# Reading a helical binder against PadR, change by change

The target is PadR, a PadR family transcriptional regulator from Actinomycetes.

Target sequence: MPVNSLPAEWLRGTLSLCVLGLLSEGDSYGYAITERLEEAGLGVIKGGTLYPLLARLESQQLVEPVWRSGQGPDRKYLHLTDAGRSELTDLRSRWKRFASTVDSLAHGRTKDDHGG

Starting binder sequence: SRLRRRILRVFERLSPAAAQDFDEVEAALKADGQSPEVIDDVLWSMAEHPPFDVEEFLESLPQ

Here is the predicted structure of the unmutated complex.
């Protein structure tokens, strides 16, 4: 078990935001997405976590599959749709507010906090 | 093909319920030494069109 892994509930609740963010940088595919998330410090991402999430994003039309042809075999890539970009923009803004709220609650603020 | 036979043998060892479980399938393919690309193709197919049919998946491979 990685020493620096996040609580599973935190990862589950934030993973779609992270995946949409990665796809805003360019098309990618399942294994590469897993690699990028692990390199970013989110820990080991199992297929039972990632692939149902990707299918859900596709069913919501936030991402779509694109098959890339070339001299090698076709690869199934995921492409962030216009709807996906709009959702990502909204989620980034909501995340800022949510994260600030969670941080405040987790520290148990008092009404007489004088700063310091 | 050799790839087709190996993947089919992996699934023959799985119970019907295990053959539909992402983590069990991922572990079994890793234990068989399958590449990350092959594992990705299988798991994505499982997510797109449940219930997963391994023979149908293998027929879709370019070969």
């Amino acid at each position: 078990m990685p020493v620096n892994s996040l609580p599973a509930e935190w990862l589950r609740g934030t993973l779609s935001l992270c995946v949409l963010g990665l796809l805003s940088e360019g098309d990618s595919y399942g294994y590469a997405i897993t690699e990028r998330l692990e390199e970013a410090g989110l820990g080991v991402i199992k297929g039972g976590t990632l692939y149902p999430l990707l299918a859900r994003l596709e069913s919501q039309q936030l991402v779509e599959p694109v098959w890339r042809s070339g001299q090698g075999p076709d690869r199934k890539y995921l492409h962030l749709t216009d709807a996906g970009r709009s959702e990502l923009t909204d989620l980034r803004s909501r995340w800022k507010r949510f994260a600030s709220t969670v941080d405040s609650l987790a520290h148990g603020r008092t009404k007489d906090d004088h700063g310091g | 093909s050799r790839l087709r036979r190996r993947i089919l043998r992996v699934f023959e060892r799985l119970s019907p319920a295990a053959a539909q479980d992402f983590d069990e399938v991922e572990a079994a393919l890793k234990a068989d030494g399958q590449s990350p690309e092959v594992i990705d193709d299988v798991l994505w197919s499982m997510a797109e069109h449940p219930p997963f049919d391994v023979e149908e998946f293998l027929e879709s491979l370019p070969q």

Every structure here is a model and every verdict on binding is calculated from such models; none of it has been measured.

## Round 1: p.Glu37Ser/p.Leu43Lys/p.Ala47Leu/p.Glu48Arg

Would you keep the p.Glu37Ser/p.Leu43Lys/p.Ala47Leu/p.Glu48Arg variant or drop it?

Result: Drop it; predicted binding suffers badly.

All four mutations sit on the binder's helix 4. In the starting design, Leu43 and Ala47 pack against target Tyr51, Glu48 forms a salt bridge with target Lys76, and Glu37 only grazes target Arg75. The variant gives no reliable placement on the target, so its new contacts can't be read. One likely contributor is Arg48, which puts a positive charge where the binder had a negative partner for Lys76, but the four changes can't be separated. The starting design stays the baseline.

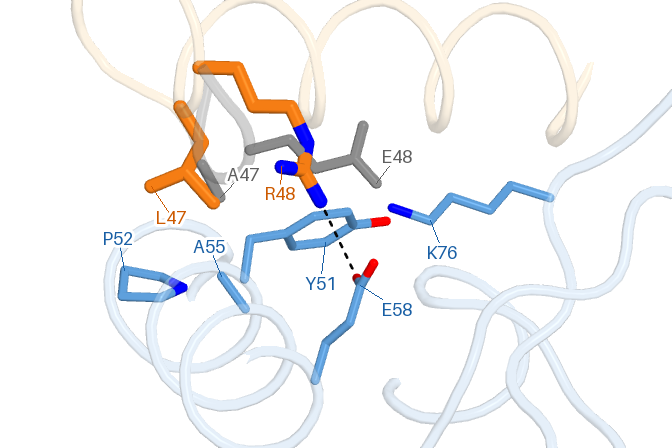
Close-up of p.Glu48Arg and p.Ala47Leu, old side chains gray, new ones orange, and target residues Tyr51, Pro52, Ala55, Glu58 and Lys76 blue. The close-ups each come from a single predicted structure, whose polar contacts are dashed; only those that persist from model to model count as bonds in the text.

## Round 2: p.Glu48Asp

Would you expect p.Glu48Asp to loosen this binder's hold on the target?

Result: No, the model predicts a tighter hold.

This mutation shortens an acidic side chain on helix 4 and keeps its charge. Glu48 has a salt bridge with target Lys76 and an unfavorable like charge nearby in target Glu58. Asp48 has both as well. Keeping the negative charge plausibly preserves the Lys76 pairing, but the listed contacts don't explain the gain. Asp48 joins the baseline.

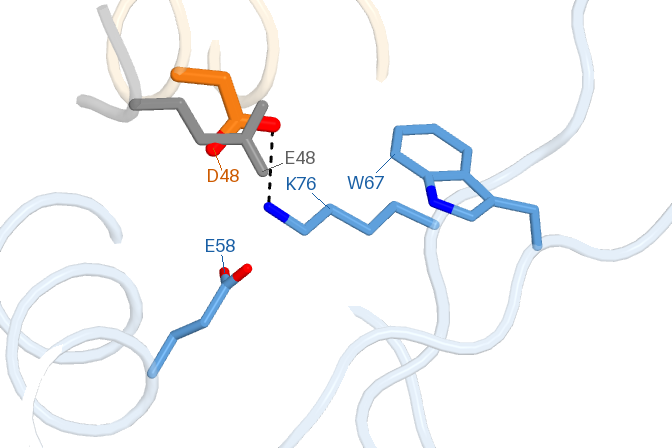
Close-up of p.Glu48Asp with target residues Glu58, Trp67 and Lys76.

## Round 3: p.Asp23Tyr/p.Glu37Gln/p.Leu43Phe/p.Pro62Asn

Where does the p.Asp23Tyr/p.Glu37Gln/p.Leu43Phe/p.Pro62Asn variant stand relative to the baseline in terms of binding the target?

Result: Far behind the baseline, by prediction.

Before the change, Asp23 on helix 3 packs against target Lys46 and its side chain hydrogen-bonds to the backbone of target Gly48. On helix 4, Glu37 packs on target Arg75 and Leu43 on target Tyr51; Pro62, in a loop, makes only slight contact with target Pro73. The variant has no trustworthy pose. Tyr23 gives up an acidic group that was in use, which may hurt, though the blame can't be divided among the four. The baseline is unchanged.

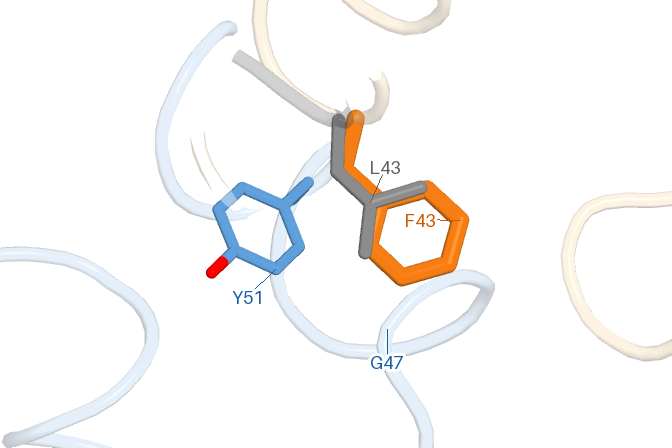
Close-up of p.Leu43Phe with target residues Gly47 and Tyr51.

## Round 4: p.Phe22Trp

Label the p.Phe22Trp variant as gain, loss or neutral with respect to binding.

Result: Loss, and a large one in the predictions.

Phe22, on helix 3, packs against target Gly47, Gly48, Tyr51 and Pro52. Trp is also aromatic but larger, and the model can't place this variant with confidence. A plausible reading is that the extra bulk is hard to accommodate here. Phe22 stays.

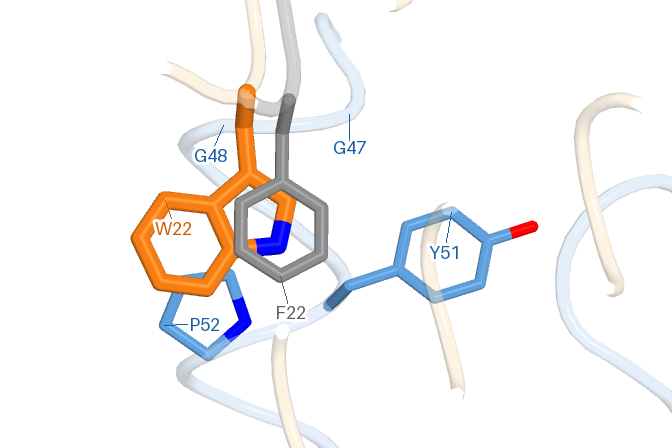
Close-up of p.Phe22Trp with target residues Gly47, Gly48, Tyr51 and Pro52.

## Round 5: p.Phe22His

Does p.Phe22His give this binder better affinity for the target than the baseline has?

Result: No, poorer predicted affinity.

His22 packs against the same four target residues as Phe22: Gly47, Gly48, Tyr51 and Pro52. The contacts therefore don't account for the drop. His is more polar than Phe, which may make the same packing less favorable. Phe22 stays again.

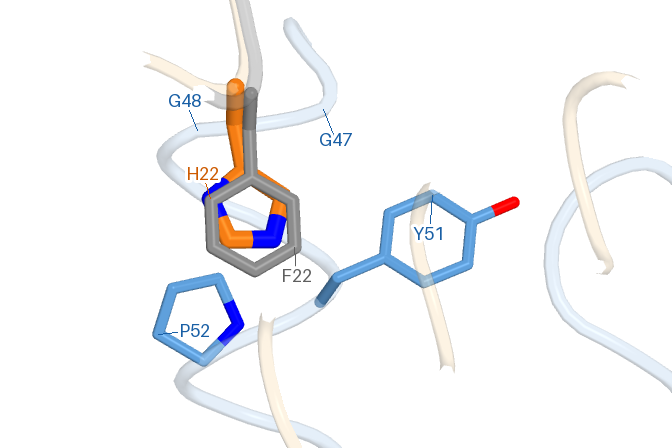
Close-up of p.Phe22His with target residues Gly47, Gly48, Tyr51 and Pro52.

## Round 6: p.Ser60Leu

Does the p.Ser60Leu variant bind the target less well than the baseline?

Result: Yes, less well, according to the model.

Position 60 lies on helix 5 of the binder, and neither Ser60 nor Leu60 has a lasting contact with the target. The mutation swaps a small polar side chain for a larger greasy one, but nothing at the interface explains the loss. Ser60 is retained.

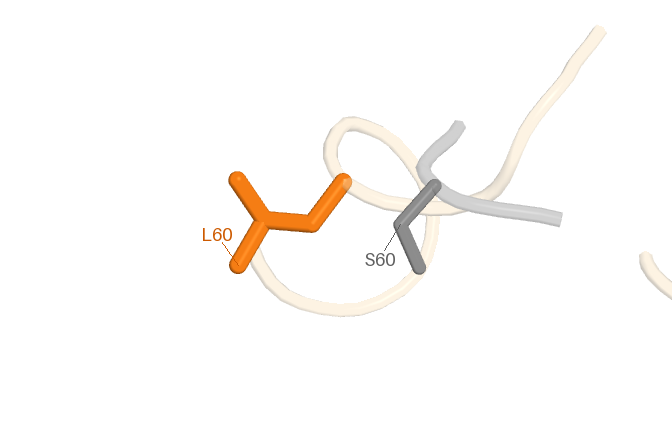
Close-up of p.Ser60Leu, with no target residue close enough to be drawn.

## Round 7: p.Asp40Glu

Would you keep the p.Asp40Glu variant or drop it?

Result: Keep it; predicted binding improves.

Asp40, on helix 4, hydrogen-bonds through its side chain to the backbone of target Gly30 and Tyr31 and to target Tyr51. Glu40 keeps the bonds to Gly30 and Tyr51, loses the one to Tyr31, and adds a salt bridge with target Arg75. The longer acid probably helps by reaching that positive charge. Elsewhere, binder Phe22 loses its packing on Tyr51. Glu40 joins Asp48 in the baseline.

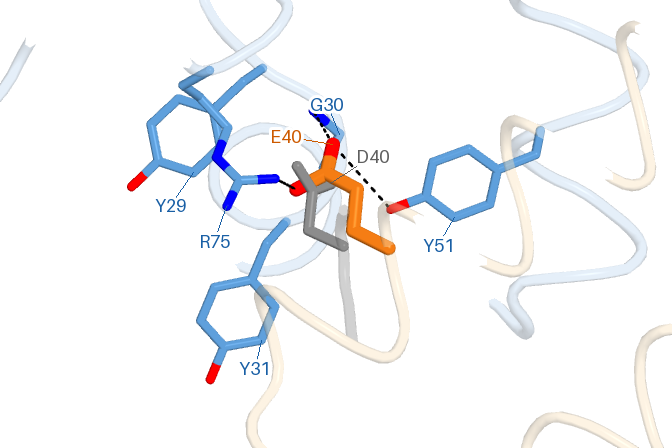
Close-up of p.Asp40Glu with target residues Tyr29, Gly30, Tyr31, Tyr51 and Arg75.

## Round 8: p.Asp23Leu/p.Glu26Asp/p.Glu37Arg/p.Glu40Gln

Would you expect p.Asp23Leu/p.Glu26Asp/p.Glu37Arg/p.Glu40Gln to loosen this binder's hold on the target?

Result: Yes, the predicted hold loosens greatly.

Asp23 and Glu26 on helix 3 use their side chains to hydrogen-bond to the backbone of target Gly48 and Gly47. On helix 4, Glu37 packs on target Arg75 and Glu40 forms a salt bridge with it. The variant gives no dependable pose. Three of the four mutations remove a negative charge, and Arg37 adds a positive one near Arg75, so poorer charge matching is a reasonable suspect, with no single change to blame. The baseline holds.

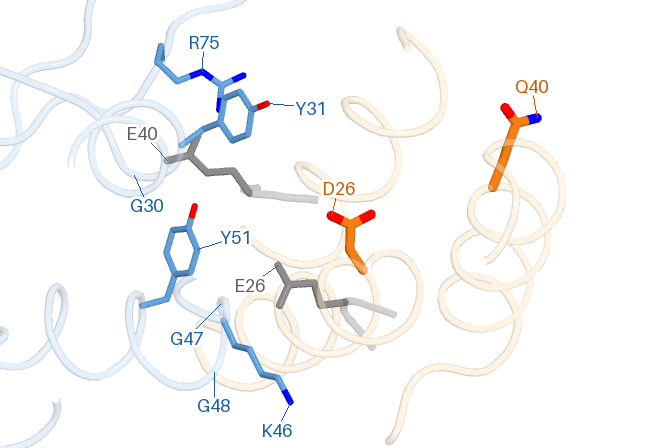
Close-up of p.Glu40Gln and p.Glu26Asp, the variant laid onto the earlier design's pose, with target residues Gly30, Tyr31, Lys46, Gly47, Gly48, Tyr51 and Arg75.

## Round 9: p.Asp41Gln

Where does the p.Asp41Gln variant stand relative to the baseline in terms of binding the target?

Result: Far behind the baseline in predicted binding.

Asp41, on helix 4, forms a salt bridge with target Arg75. The uncharged Gln41 can't, and merely brushes target Pro73 and Asp74. Binder Glu37 picks up a salt bridge with Arg75, while Glu40 loses its packing on target Gly30. The lost charge at 41 likely matters, and the new Glu37 bridge doesn't make up for it. Asp41 stays.

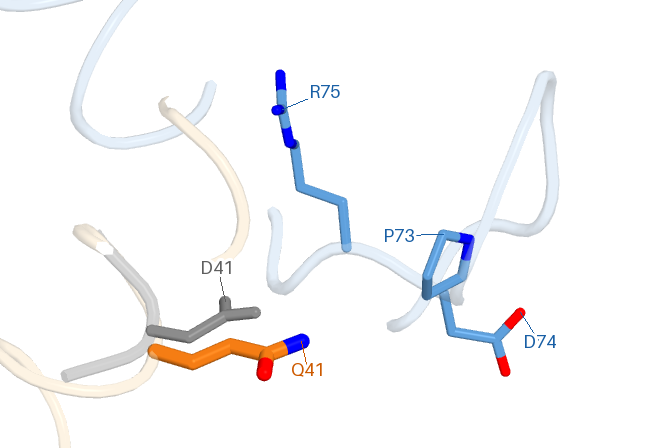
Close-up of p.Asp41Gln with target residues Pro73, Asp74 and Arg75.

## Round 10: p.Glu26Asp

Label the p.Glu26Asp variant as gain, loss or neutral with respect to binding.

Result: Loss, again a large one by prediction.

Glu26, on helix 3, hydrogen-bonds through its side chain to the backbone of target Gly47. Asp26 has the same charge but is shorter, and it keeps no steady contact with the target. Insufficient reach is the likely problem. The salt bridge between binder Asp41 and target Arg75 also disappears. Glu26 stays.

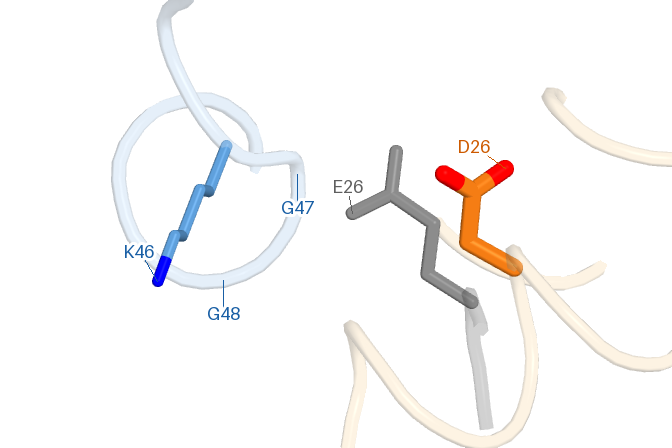
Close-up of p.Glu26Asp with target residues Lys46, Gly47 and Gly48.

## Round 11: p.Phe22Gly

Does p.Phe22Gly give this binder better affinity for the target than the baseline has?

Result: Yes, better predicted affinity.

Phe22 packs on target Gly47, Gly48 and Pro52. Gly22 has no side chain to do so and just touches Gly48. Losing contacts doesn't by itself explain a gain; perhaps a bulky ring is a poor fit here, which would also agree with the losses for Trp and His. Gly22 enters the baseline.

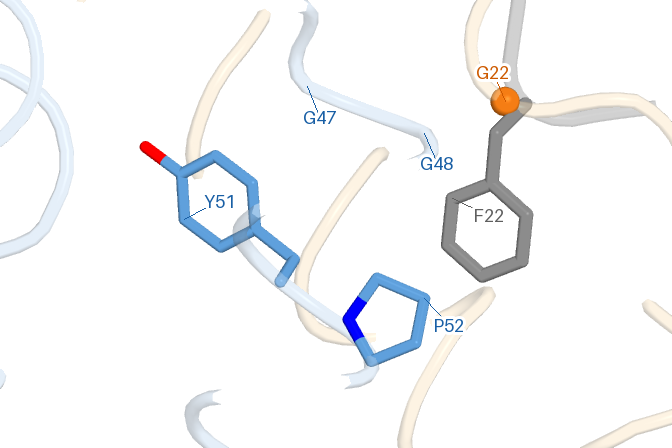
Close-up of p.Phe22Gly with target residues Gly47, Gly48, Tyr51 and Pro52.

## Round 12: p.Glu40Val

Does the p.Glu40Val variant bind the target less well than the baseline?

Result: Yes, much less well in the predictions.

Glu40 hydrogen-bonds to the backbone of target Gly30 and Tyr31 and to target Tyr51, and pairs with target Arg75. Val40 still packs on Tyr31 and Tyr51, but every hydrogen bond and the salt bridge are gone. Greasy packing seems unable to replace those polar contacts. Glu40 stays.

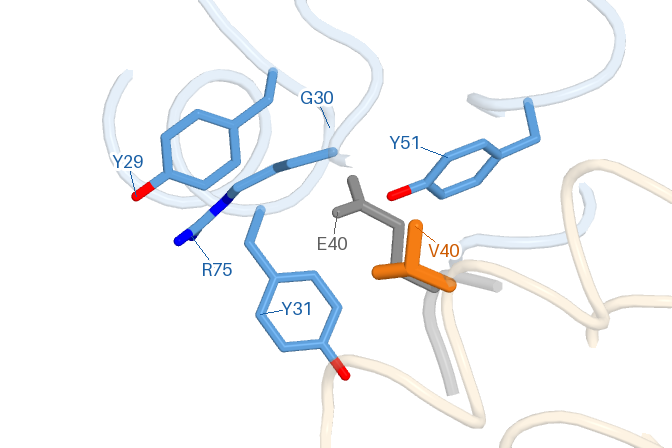
Close-up of p.Glu40Val with target residues Tyr29, Gly30, Tyr31, Tyr51 and Arg75.

## Round 13: p.Asp23Ser/p.Pro36Glu/p.Glu37Ala/p.Glu40Phe

Would you keep the p.Asp23Ser/p.Pro36Glu/p.Glu37Ala/p.Glu40Phe variant or drop it?

Result: Drop it; predicted binding suffers heavily.

The baseline has Asp23 bonded to the backbone of target Gly48, Pro36 packed on target Tyr31, Glu37 packed on target Arg75, and Glu40 in its polar network. The variant can't be placed reliably. Phe40 removes the charge that pairs with Arg75, a likely part of the trouble, but the other three changes may contribute too. The baseline carries on unaltered.

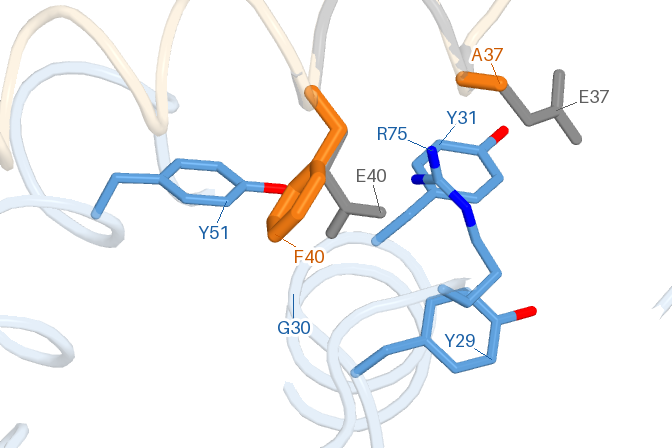
Close-up of p.Glu40Phe and p.Glu37Ala, the variant laid onto the earlier design's pose, with target residues Tyr29, Gly30, Tyr31, Tyr51 and Arg75.

## Round 14: p.His49Asn

Would you expect p.His49Asn to loosen this binder's hold on the target?

Result: No, the predicted hold is essentially unchanged.

Position 49 is in a binder loop, and neither His49 nor Asn49 makes a steady contact with the target. A swap between two polar side chains away from the interface would plausibly matter little. His49 remains in the baseline.

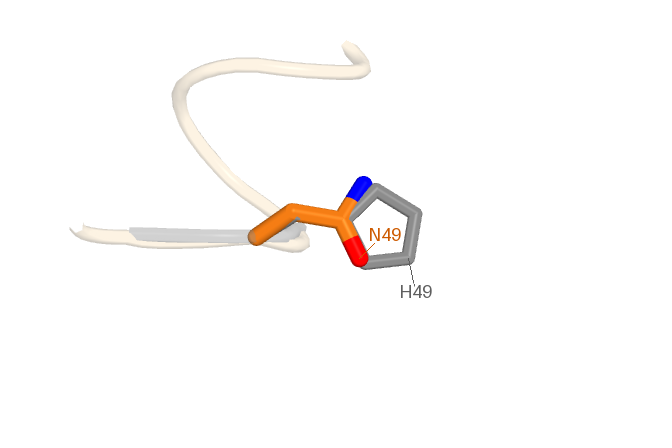
Close-up of p.His49Asn, with no target residue close enough to be drawn.

## Round 15: p.Glu37Leu/p.Ser45Ala/p.Asp48Glu/p.His49Asn

Where does the p.Glu37Leu/p.Ser45Ala/p.Asp48Glu/p.His49Asn variant stand relative to the baseline in terms of binding the target?

Result: Ahead of the baseline, by prediction.

Glu37 packs on target Arg75; Leu37 packs on both Arg75 and target Tyr29. Asp48 has only light contact with target Ala55 and Lys76, whereas Glu48 regains a salt bridge with Lys76, with target Glu58 still an unfavorable neighbor. Positions 45 and 49 have no steady target contact before or after. The added contacts at 37 and 48 may help, but the gain belongs to the group. All four mutations enter the baseline.

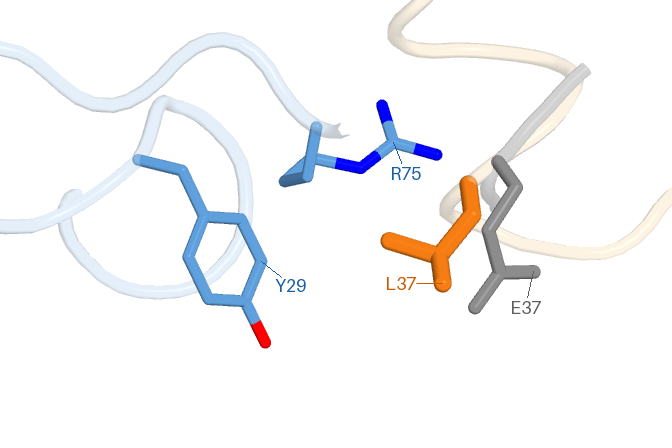
Close-up of p.Glu37Leu with target residues Tyr29 and Arg75.

## Round 16: p.Glu40Phe

Label the p.Glu40Phe variant as gain, loss or neutral with respect to binding.

Result: Loss, large by prediction.

Here Phe40 is tested alone. Glu40's hydrogen bonds to target Gly30, Tyr31 and Tyr51 and its salt bridge with target Arg75 all need a polar or charged group, which Phe lacks. No convincing pose emerges, so its replacement contacts are unknown. Glu40 stays.

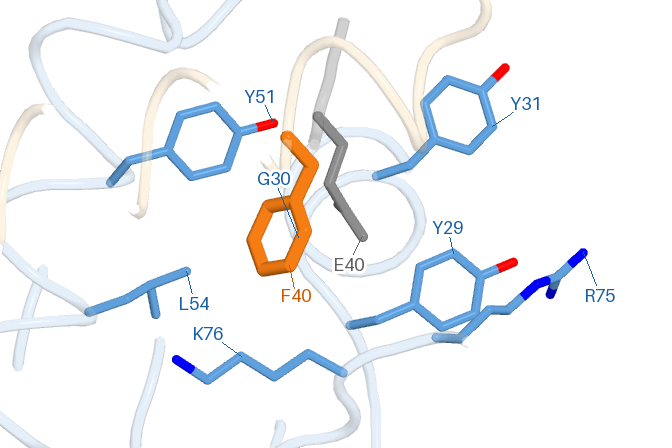
Close-up of p.Glu40Phe with target residues Tyr29, Gly30, Tyr31, Tyr51, Leu54, Arg75 and Lys76.

## Round 17: p.Glu40Leu

Does p.Glu40Leu give this binder better affinity for the target than the baseline has?

Result: No, far poorer predicted affinity.

Leu is close to Glu in size but has no charge and can't form Glu40's hydrogen bonds or its salt bridge with target Arg75. Once more the model finds no secure placement. Lost polarity, rather than lost size, looks like the likelier cause. Glu40 stays.

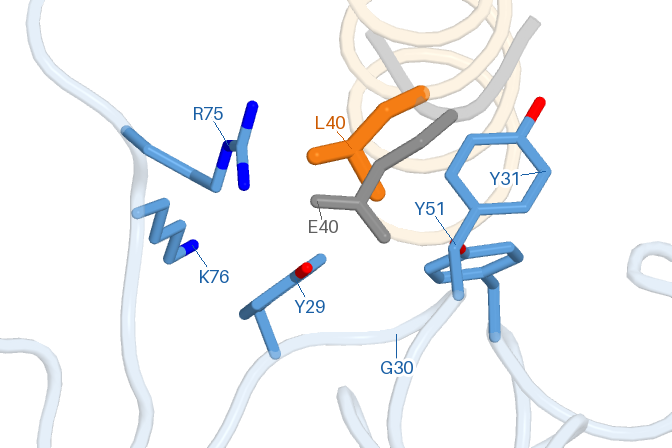
Close-up of p.Glu40Leu with target residues Tyr29, Gly30, Tyr31, Tyr51, Arg75 and Lys76.

## Round 18: p.Gly22Pro

Does the p.Gly22Pro variant bind the target less well than the baseline?

Result: No, just as well, within what the predictions can tell.

Gly22 only touches target Gly48, while Pro22 packs on it. That small extra contact brings no visible benefit, perhaps because this position contributes little to the hold. Gly22 stays.

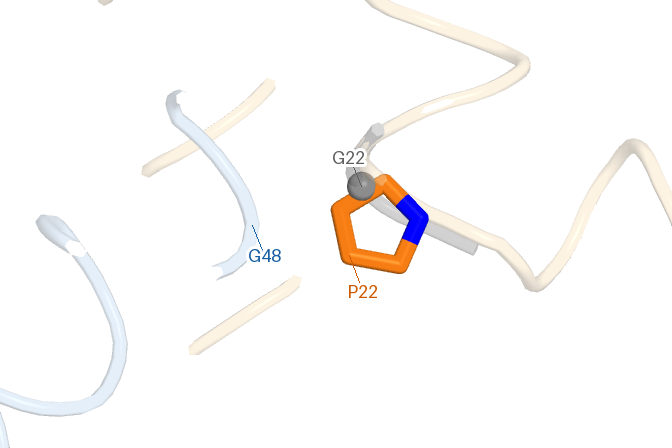
Close-up of p.Gly22Pro with target residue Gly48.

## The final design

The overall best is the baseline from round 15. Compared with the start, it carries p.Phe22Gly/p.Glu37Leu/p.Asp40Glu/p.Ser45Ala/p.His49Asn, with Glu48 back to its original identity. Its predicted binding is far better than the starting design's, and its modelled interface is confident.

Final binder sequence: SRLRRRILRVFERLSPAAAQDGDEVEAALKADGQSPLVIEDVLWAMAENPPFDVEEFLESLPQ

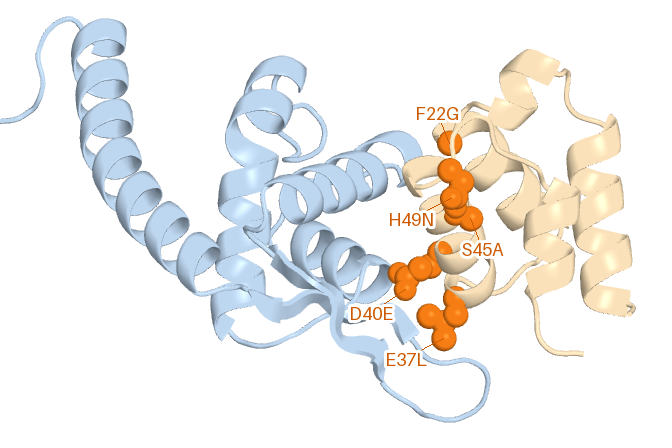
The whole final complex, target pale blue and binder pale orange, with the side chains that differ from the start as orange spheres.

## What this target wants from a binder

The predictions favor acidic side chains set precisely on helices 3 and 4. Position 40 is the clearest case: Glu does better than Asp, and Val, Leu and Phe each fail alone. It serves target Gly30, Tyr31, Tyr51 and Arg75 together. Position 41 favors Asp for Arg75, and position 26 favors Glu, since Asp falls short of Gly47's backbone. Asp23 bonds to Gly48's backbone, but its replacements were tried only in groups, so its own weight is uncertain.

Around these acids, the final model places greasy packing: binder Trp44 against target Tyr51, Leu54, Ala55, Lys76 and Leu78, with Leu43 and Ala47 against Tyr51 and Pro36 against Tyr31. Trp44 was never varied, and the others changed only within losing groups, so keeping them is the cautious choice. Leu at 37 looks promising beside Tyr29 and Arg75, though it arrived in company. At 48, an acid suits Lys76, but the choice between Asp and Glu is unsettled.

Avoid large or aromatic side chains at 22, where Gly and Pro are predicted to do equally well. Avoid giving up the acids that face Arg75 at 40 and 41, and don't assume that more contacts mean tighter binding. Even a position far from the target, such as 60, can carry a predicted cost.